# Mutating a minibinder against 3-hydroxyacyl-ACP dehydratase

The target was 3-hydroxyacyl-ACP dehydratase from Campylobacterota.

Target sequence: MIDGLYMILKHDLEEIIIKLTNESHPIFQAHFPNNPILPGFALIDIMAKILNDSIINIHHSKFITHCLPNDILVCKIKTEKKKRNMKIFKNEKKVSEIIYESK

Starting binder: SDAAKVYRYKNFILLVQLYGVENGNVENLDIEVDANEEEIDVSKFTEKQKRMIKVMIEKGEKVIEEKGEMTDDEFYDLLMKLMKEVEKEFQ

Predicted starting complex, target first:
């Protein structure tokens, strides 16, 4: 289901750029009716899927601004062993921070 | 289990976003979620929000108990099903 939620524009070790799909996607229709907003947990799952991570613990997450249909998001990644520290930007403004640990 | 902890964390994010949107915060969401918070304080939430979280917890923990994990497809299918049920009830 989440594969259709985004398109990858760039993917390297330290940076992922995605474009979120339009509001017609079932997730945007359900979350929430008349207020299509990317679920914060979907943002985490999108990044883990792109990085091929199997999350075992989410240490911290911060959601400053909603991510909306058609948004272009820039995720800057720092990796230390099995831990990913990600800062996510929309229009050069930070919208989220995620720290998770994987297998 | 690791799967149960991650599942509960995702449910907490869902609840906070729903709370914000239902209070008119459709552009800004200033939430911070820490791994050390394993219990959800539901005293601030509406009956709709409480029912949704209760159903998500009951159904998702059953899957994890039976299979040891929950796939992304299972999680998002459960979410979509729940959101339809809750919307119908409160129309």
């Amino acid at each position: 289901m989440i594969d259709g939620l985004y398109m990858i524009l760039k993917h390297d070790l330290e940076e992922i750029i995605i474009k979120l799909t339009n509001e017609s996607h079932p997730i945007f229709q359900a979350h929430f009716p008349n207020n299509p907003i990317l679920p914060g947990f979907a943002l985490i799952d999108i990044m883990a899927k792109i990085l091929n991570d199997s999350i075992i613990n989410i240490h911290h997450s911060k959601f400053i601004t909603h991510c909306l249909p058609n948004d272009i998001l820039v995720c800057k990644i720092k990796t230390e062993k099995k831990k990913r520290n990600m800062k996510i930007f929309k229009n050069e403004k930070k919208v989220s921070e995620i720290i998770y640990e994987s297998k | 289990s690791d799967a149960a902890k991650v599942y509960r964390y995702k449910n907490f994010i869902l609840l906070v976003q729903l709370y914000g949107v239902e209070n008119g915060n459709v552009e800004n969401l200033d939430i911070e979620v820490d791994a050390n918070e394993e219990e959800i304080d539901v005293s601030k939430f509406t009956e709709k929000q409480k029912r949704m979280i209760k159903v998500m917890i009951e159904k998702g923990e059953k899957v994890i108990e039976e299979k040891g994990e929950m796939t992304d497809d299972e999680f998002y299918d459960l979410l979509m099903k729940l959101m339809k049920e809750v919307e119908k009830e409160f129309q």

Every structure and binding outcome here was computed, and none was measured.

## D to E at position 30, E to K at position 32

The starting binder was the first template, the design to beat. In its first strand, D30 grazed target F63 and I64, while E32 rested against target H60 and hydrogen-bonded to it.

The predicted affinity conferred by these mutations trailed the template's by far. E30 reached target K62, K32 made only glancing contacts, and binder Y9 left target S61. A positive charge beside target K62 may have been unfavorable, though neither mutation was tested alone.

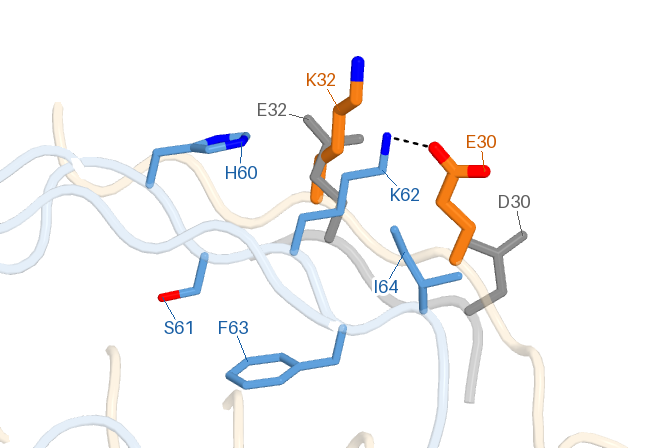
E to K at 32 and D to E at 30 near target H60, K62 and F63, with old side chains gray, new ones orange and target residues blue. Here and below, any dashes link polar atoms that lie close in one sampled model; the text goes by what most predictions agree on, which may be fewer bonds.

## Y to L at position 9, V to A at position 21

In the binder's first helix, Y9 touched target I58 and hydrogen-bonded to S61. V21 lay against target F32 and N35.

This variant was predicted to bind worse than the template. L9 kept only target I58, A21 kept only target F32, and binder L29 lost its backbone bond to target I64. Side-chain shape at either position could have mattered.

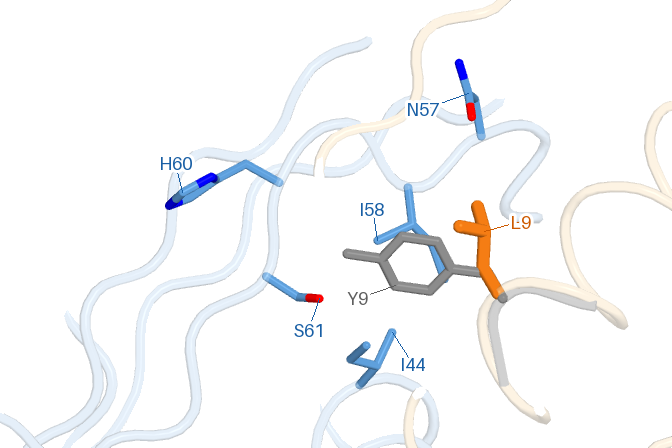
Y to L at 9 beside target I58 and S61.

## I to Q at position 13, A to Q at position 35

Binder I13, in the first helix, nestled against target G40, F41 and F63. Loop residue A35 touched target H59 and bonded to it backbone to backbone.

Against the target, this form was predicted to perform far worse than the template, and it could not be placed reliably. A polar amide probably suited the aromatic patch poorly, although Q35 may also have contributed.

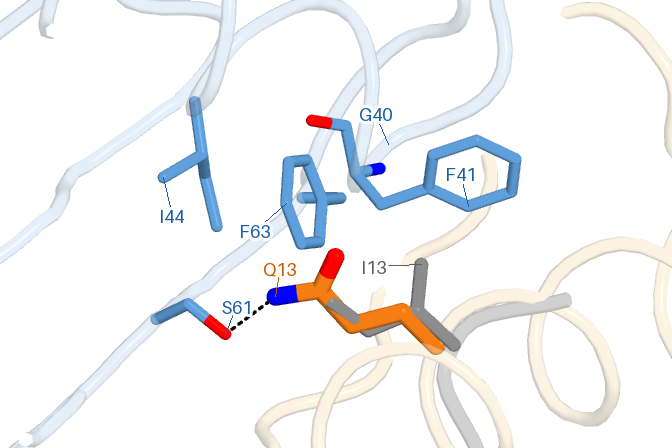
I to Q at 13 among target G40, F41 and F63.

## Q to K at position 17, Y to M at position 76

Binder Q17, in the first helix, hydrogen-bonded to target H31 and the backbone of L38 and G40. Y76, in the third helix, covered target M1, I2, I27, F41 and A42 and hydrogen-bonded to D45.

These mutations yielded a binder expected to grip far less firmly than the template. The pose shifted, K17 had no lasting partner, and M76 touched only target D45. Lysine cannot both donate and accept hydrogen bonds as glutamine does, and methionine lacks a broad ring, so both changes plausibly hurt.

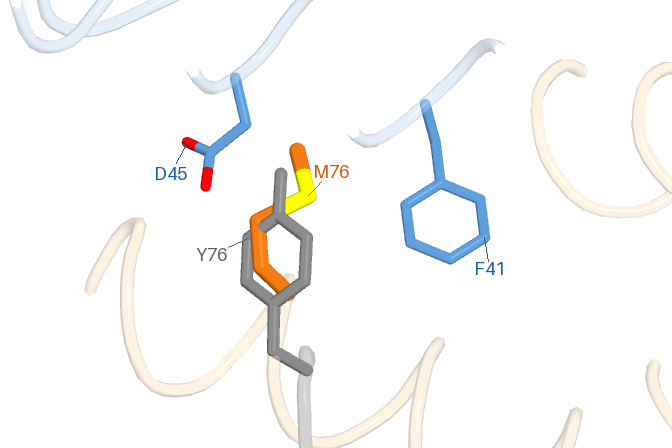
Y to M at 76 near target F41 and D45, with the old binder overlaid on the new pose.

## I to A at position 13, E to Y at position 32

Binder I13 sat against target G40, F41 and F63, and binder E32 bonded to target H60.

With these mutations in the binder, predicted affinity fell sharply, and no dependable pose emerged. Alanine would leave a nonpolar gap at 13, a likely cost, but the bulky Y32 could not be excluded as a cause.

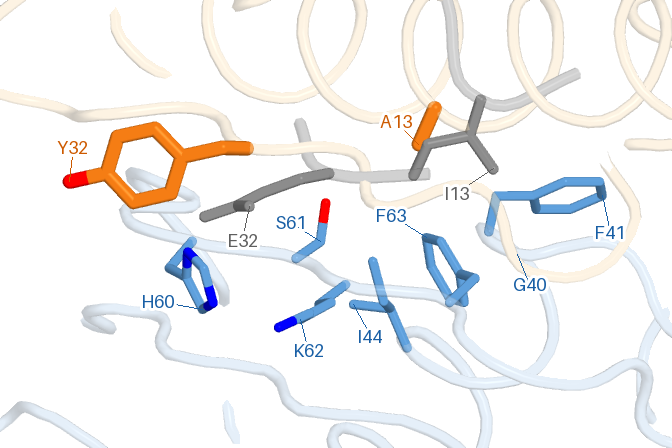
I to A at 13 and E to Y at 32 with target F41, H60 and F63.

## Q to W at position 17, N to Y at position 25

Binder Q17 bonded to target H31, L38 and G40. Loop residue N25 used its backbone to bond to target H66.

The modelled affinity of this pair fell far short of the template's, and the binder's placement was uncertain. Tryptophan was probably too large for the site at 17 and unable to reproduce the amide's bonds. The share owed to Y25 was unknown.

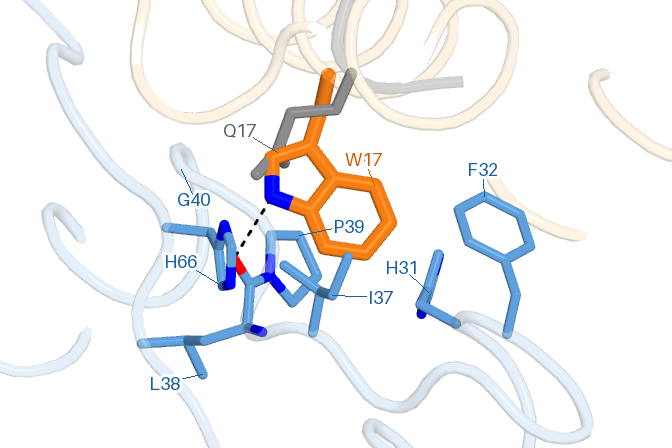
Q to W at 17 near target H31, L38 and G40.

## N to L at position 25, V to Y at position 33

Both binder residues made backbone hydrogen bonds, N25 to target H66 and V33, in the first strand, to target S61.

The variant was predicted to bind much worse than the template. L25 only brushed target H66, while Y33 kept its bond and added one to target H60. Binder L29 lost target F63, and binder M80 lost target A30. The new side chains may have disturbed the surrounding fit.

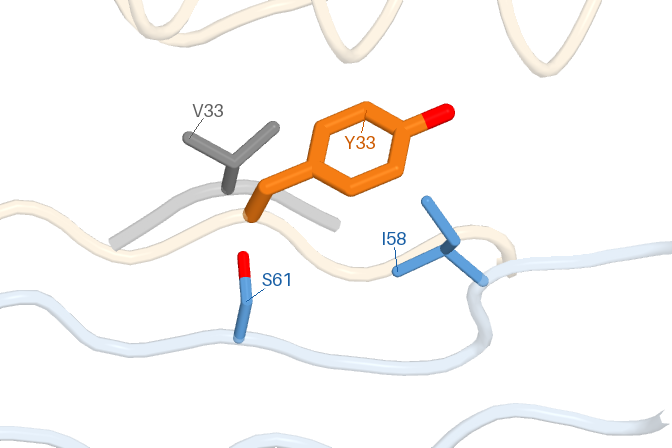
V to Y at 33 beside target I58 and S61.

## E to D at position 27, D to L at position 34

Binder E27, in a loop, paired its backbone with that of target H66. D34, at the end of the first strand, skimmed target H59.

This form performed far worse than the template in the prediction, with no trustworthy pose. The old contacts did not explain so large a loss; a change in the binder's local conformation was one possibility.

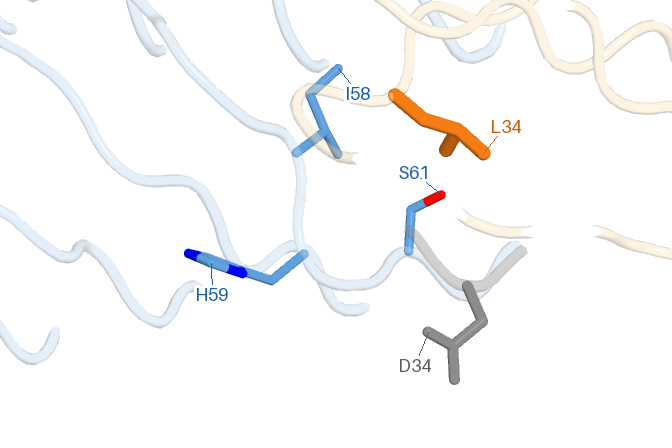
D to L at 34 near target H59 and S61, with the variant overlaid on the earlier pose.

## E to A at position 32, F to Y at position 75

Binder E32 hydrogen-bonded to target H60, and F75, in the third helix, leaned on target F41.

The resulting binder was predicted to grip about as firmly as the template, which was retained. A32 hardly reached target H60, while Y75 preserved the ring contact with target F41. The side-chain bond at 32 therefore seemed dispensable, unless Y75 compensated for it.

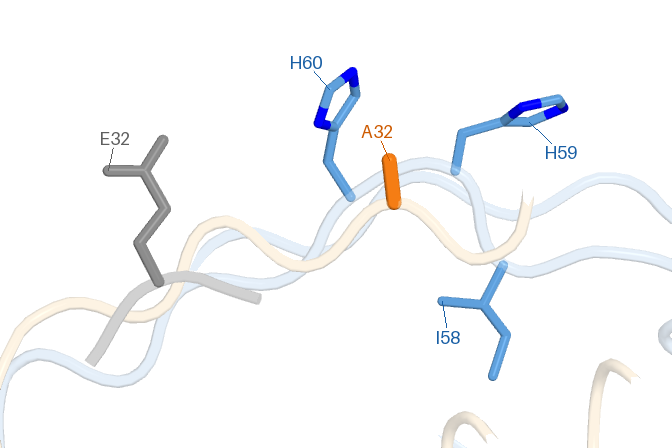
E to A at 32 near target H59 and H60, with the old binder overlaid on the new pose.

## D to L at position 34, A to M at position 35

Both binder residues faced target H59, D34 loosely and A35 through close contact and a backbone bond.

When these mutations went in, computed affinity dropped steeply and the pose became unreliable. L34 had now appeared in two heavy losses, as had a longer side chain at 35. The strand's end might favor its small residues, but neither change was isolated.

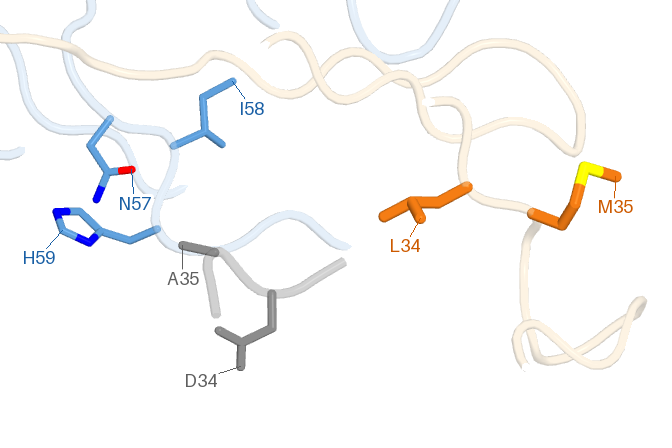
A to M at 35 and D to L at 34 near target H59, with the variant overlaid on the earlier pose.

## I to H at position 13, L to H at position 18

In the first helix, binder I13 met target G40, F41 and F63, and binder L18 met target F32.

The predicted affinity conferred by the histidines lay far below the template's, and no convincing complex formed. Both put polar rings against nonpolar surfaces. Every replacement of I13 had accompanied a large loss, suggesting a need for aliphatic bulk there.

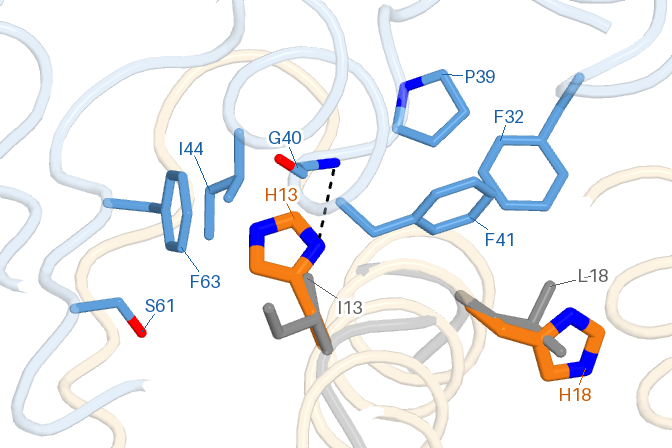
I to H at 13 and L to H at 18 with target F32, F41 and F63.

## L to Y at position 14, L to Y at position 18

These leucines of the first helix each touched an aromatic ring, binder L14 meeting target F41 and binder L18 meeting target F32.

The variant was predicted to bind better and became the template. Y14 kept target F41 and added contact and a hydrogen bond with target H31, while Y18 stayed on target F32. Binder Q17 gained a bond to target H66. Tyrosine likely suited this patch by combining a large nonpolar face with a hydroxyl, though the credit belonged to the pair.

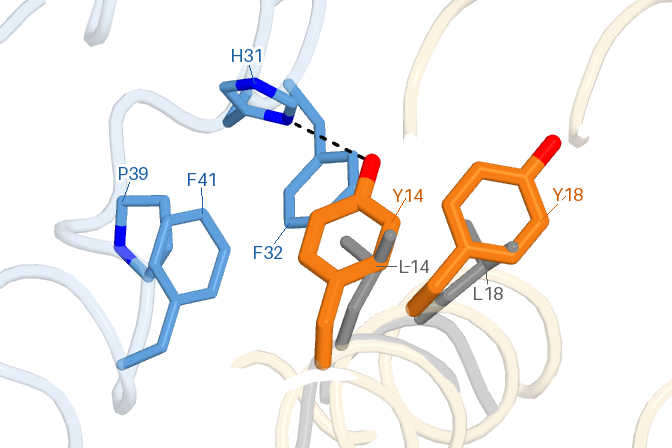
L to Y at 14 and 18 beside target H31, F32 and F41.

## E to D at position 27, Y to I at position 76

In the new template, binder E27 lay loosely near target T65 and H66. Binder Y76 covered target M1, I27, H31 and F41 and hydrogen-bonded to H31.

Against the target, this form was expected to perform far worse than the template. D27 remained peripheral, but I76 kept only target M1 and F41, and binder Y14 lost its bond to target H31. Weakened contact around that histidine was a plausible cause, although D27 had also featured in an earlier loss.

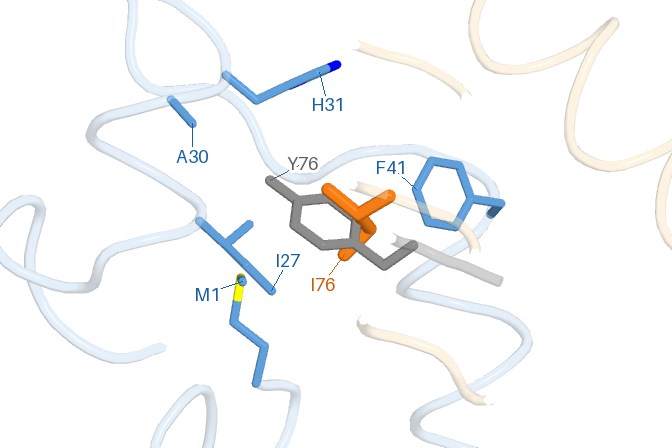
Y to I at 76 near target M1, H31 and F41.

## Y to I at position 9, E to D at position 37

Binder Y9 still touched target I58 and bonded to S61. Loop residue E37 had no persistent partner on the target.

These mutations gave a binder predicted to grip more firmly, and it became the template. I9 kept only target I58, and D37 stayed clear of the interface. Binder V6 gained target I58, while binder Y14 and Q17 gained target F32. Isoleucine may have let the helix settle more snugly. The bonds to target S61 thus appeared unnecessary, so the earlier loss with L9 may have reflected leucine's shape or the accompanying A21.

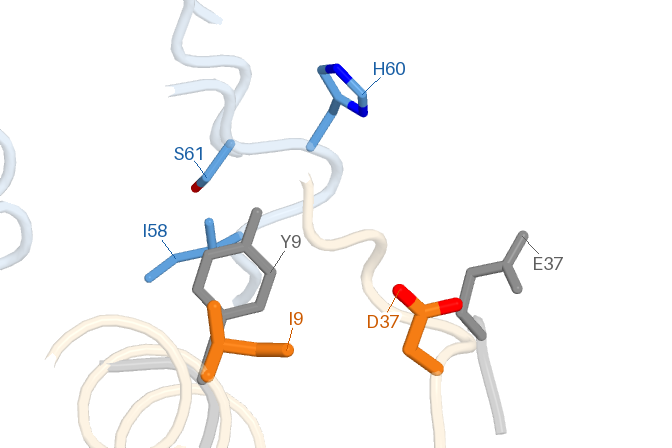
Y to I at 9 and E to D at 37, with target I58, H60 and S61.

## L to F at position 29, Y to W at position 76

Binder loop residue L29 lay against target F63, T65 and H66 and bonded to the backbone of I64. Binder Y76 touched target M1, I27 and F41 and bonded to H31.

With these larger rings in place, predicted affinity fell far below the template's. F29 added target G40, and W76 exchanged target H31 for P39. Binder Y14 and Q17 lost target F32. The extra bulk may have displaced neighbors, and tryptophan lacked the hydroxyl that had likely bonded to target H31.

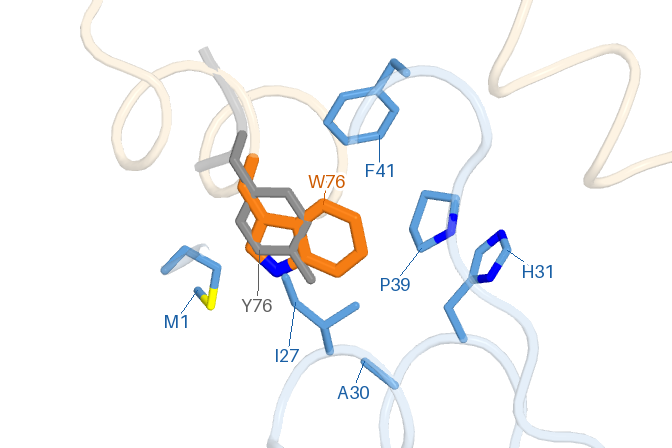
Y to W at 76 among target I27, H31, P39 and F41.

## V to P at position 26, I to P at position 31

Binder V26, in a loop, brushed target N35, I37 and H66. Binder I31, in the first strand, touched target F63 and paired with its backbone.

The affinity computed for this pair trailed the template's badly, with no credible pose. Proline has no backbone amide hydrogen and restricts the chain, so P31 probably disrupted strand pairing. P26 could also have distorted the loop.

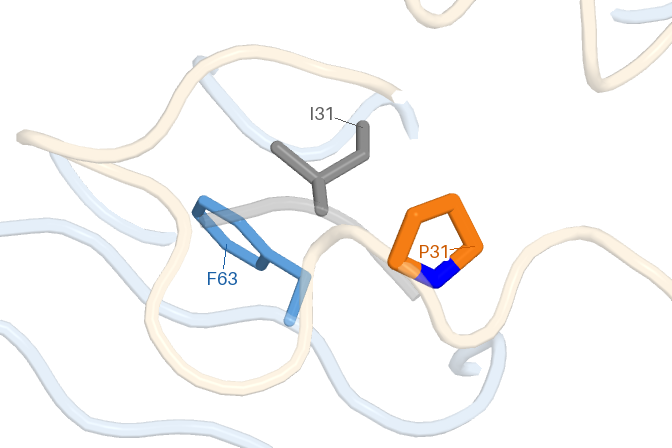
I to P at 31 beside target F63, with the variant overlaid on the earlier pose.

## D to R at position 2, E to D at position 69

Binder D2, at the start of the first helix, touched target I56. Loop residue E69 formed a salt bridge with target K103.

This variant was predicted to bind much worse than the template. R2 still met target I56, but D69 lost the bridge and binder V6 lost target I55. Aspartate was probably too short to reach, and arginine may have destabilized the helix's N-terminal end, where negative charge is usually favored.

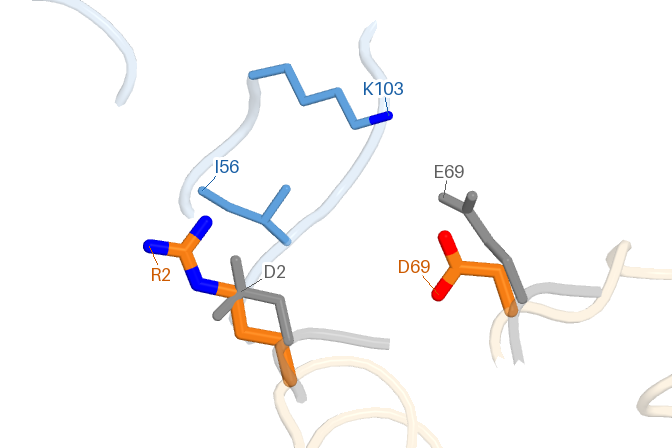
D to R at 2 and E to D at 69 with target I56 and K103.

## D to S at position 72, M to A at position 80

In the third helix, binder D72 pressed against the like-charged target D45, and binder M80 rested on target H31.

In the model, this form performed far worse than the template. S72 replaced the repulsion with a hydrogen bond to target D45, but A80 no longer reached the target and binder Y14 lost target F32. Losing methionine's packing may have outweighed any relief, or D72 may have had a role its contacts did not reveal.

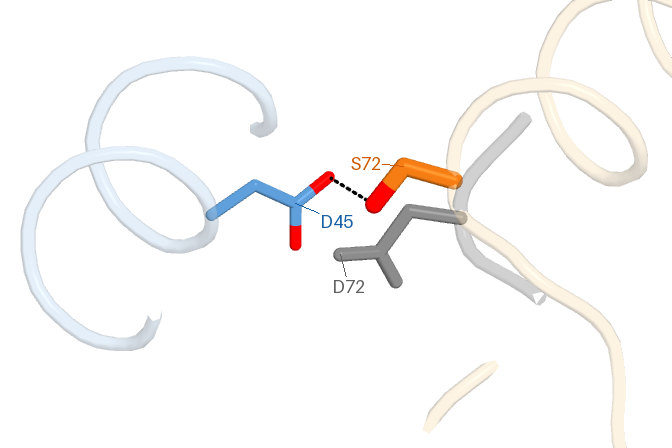
D to S at 72 beside target D45.

## D to A at position 72, Y to D at position 76

Binder D72 adjoined target D45, while binder Y76 spanned target M1, I27, H31 and F41.

These mutations yielded a binder with a far weaker predicted grip than the template's. A72 scarcely met target D45, and D76 kept only target M1 and F41 while bringing its own negative charge near D45. The repulsion had apparently just moved, at the cost of tyrosine's broad contact.

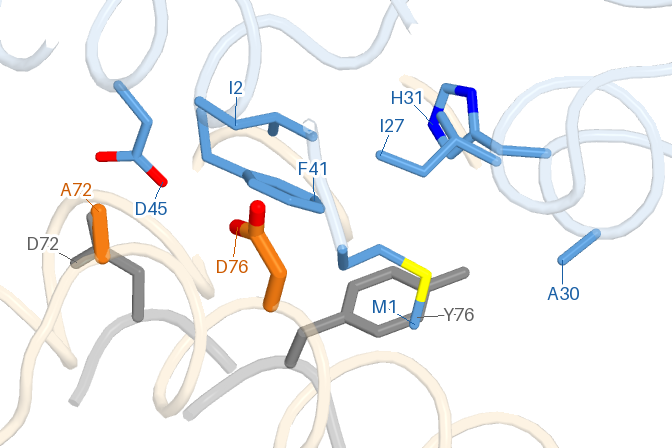
Y to D at 76 and D to A at 72 near target H31, F41 and D45.

## The final design

The best design carried Y to I at position 9, L to Y at positions 14 and 18, and E to D at position 37. It was predicted to bind far better than the starting binder, with a confidently modelled interface.

Final binder: SDAAKVYRIKNFIYLVQYYGVENGNVENLDIEVDANDEEIDVSKFTEKQKRMIKVMIEKGEKVIEEKGEMTDDEFYDLLMKLMKEVEKEFQ

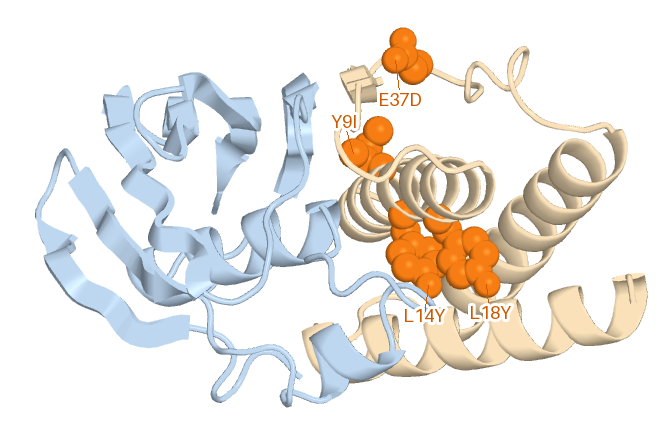
The final complex, with the target pale blue, the binder pale orange and side chains that differ from the start as orange spheres.

## What this target wants

Because mutations came in pairs, these preferences were inferred. The predictions favored nonpolar bulk against target F32, F41 and F63: isoleucine at binder position 13, tyrosines at 14, 18 and 76, and an aromatic ring at 75. The tyrosines at 14 and 76 also bonded to target H31, with binder M80 alongside. Glutamine suited position 17, bonding to the target backbone at L38 and G40, and isoleucine suited position 9, against target I58.

They also favored intact backbone bonding between binder positions 25 to 35 and target H59 to H66, and a glutamate at 69 long enough to reach target K103. Binder position 32 tolerated alanine.

The predictions argued against small or polar residues at 13, any tested replacement of binder Q17 or Y76, proline in the pairing strand, and larger side chains at 29 or 33 to 35. Removing the like charge at 72 never rescued a variant that also lost nearby packing.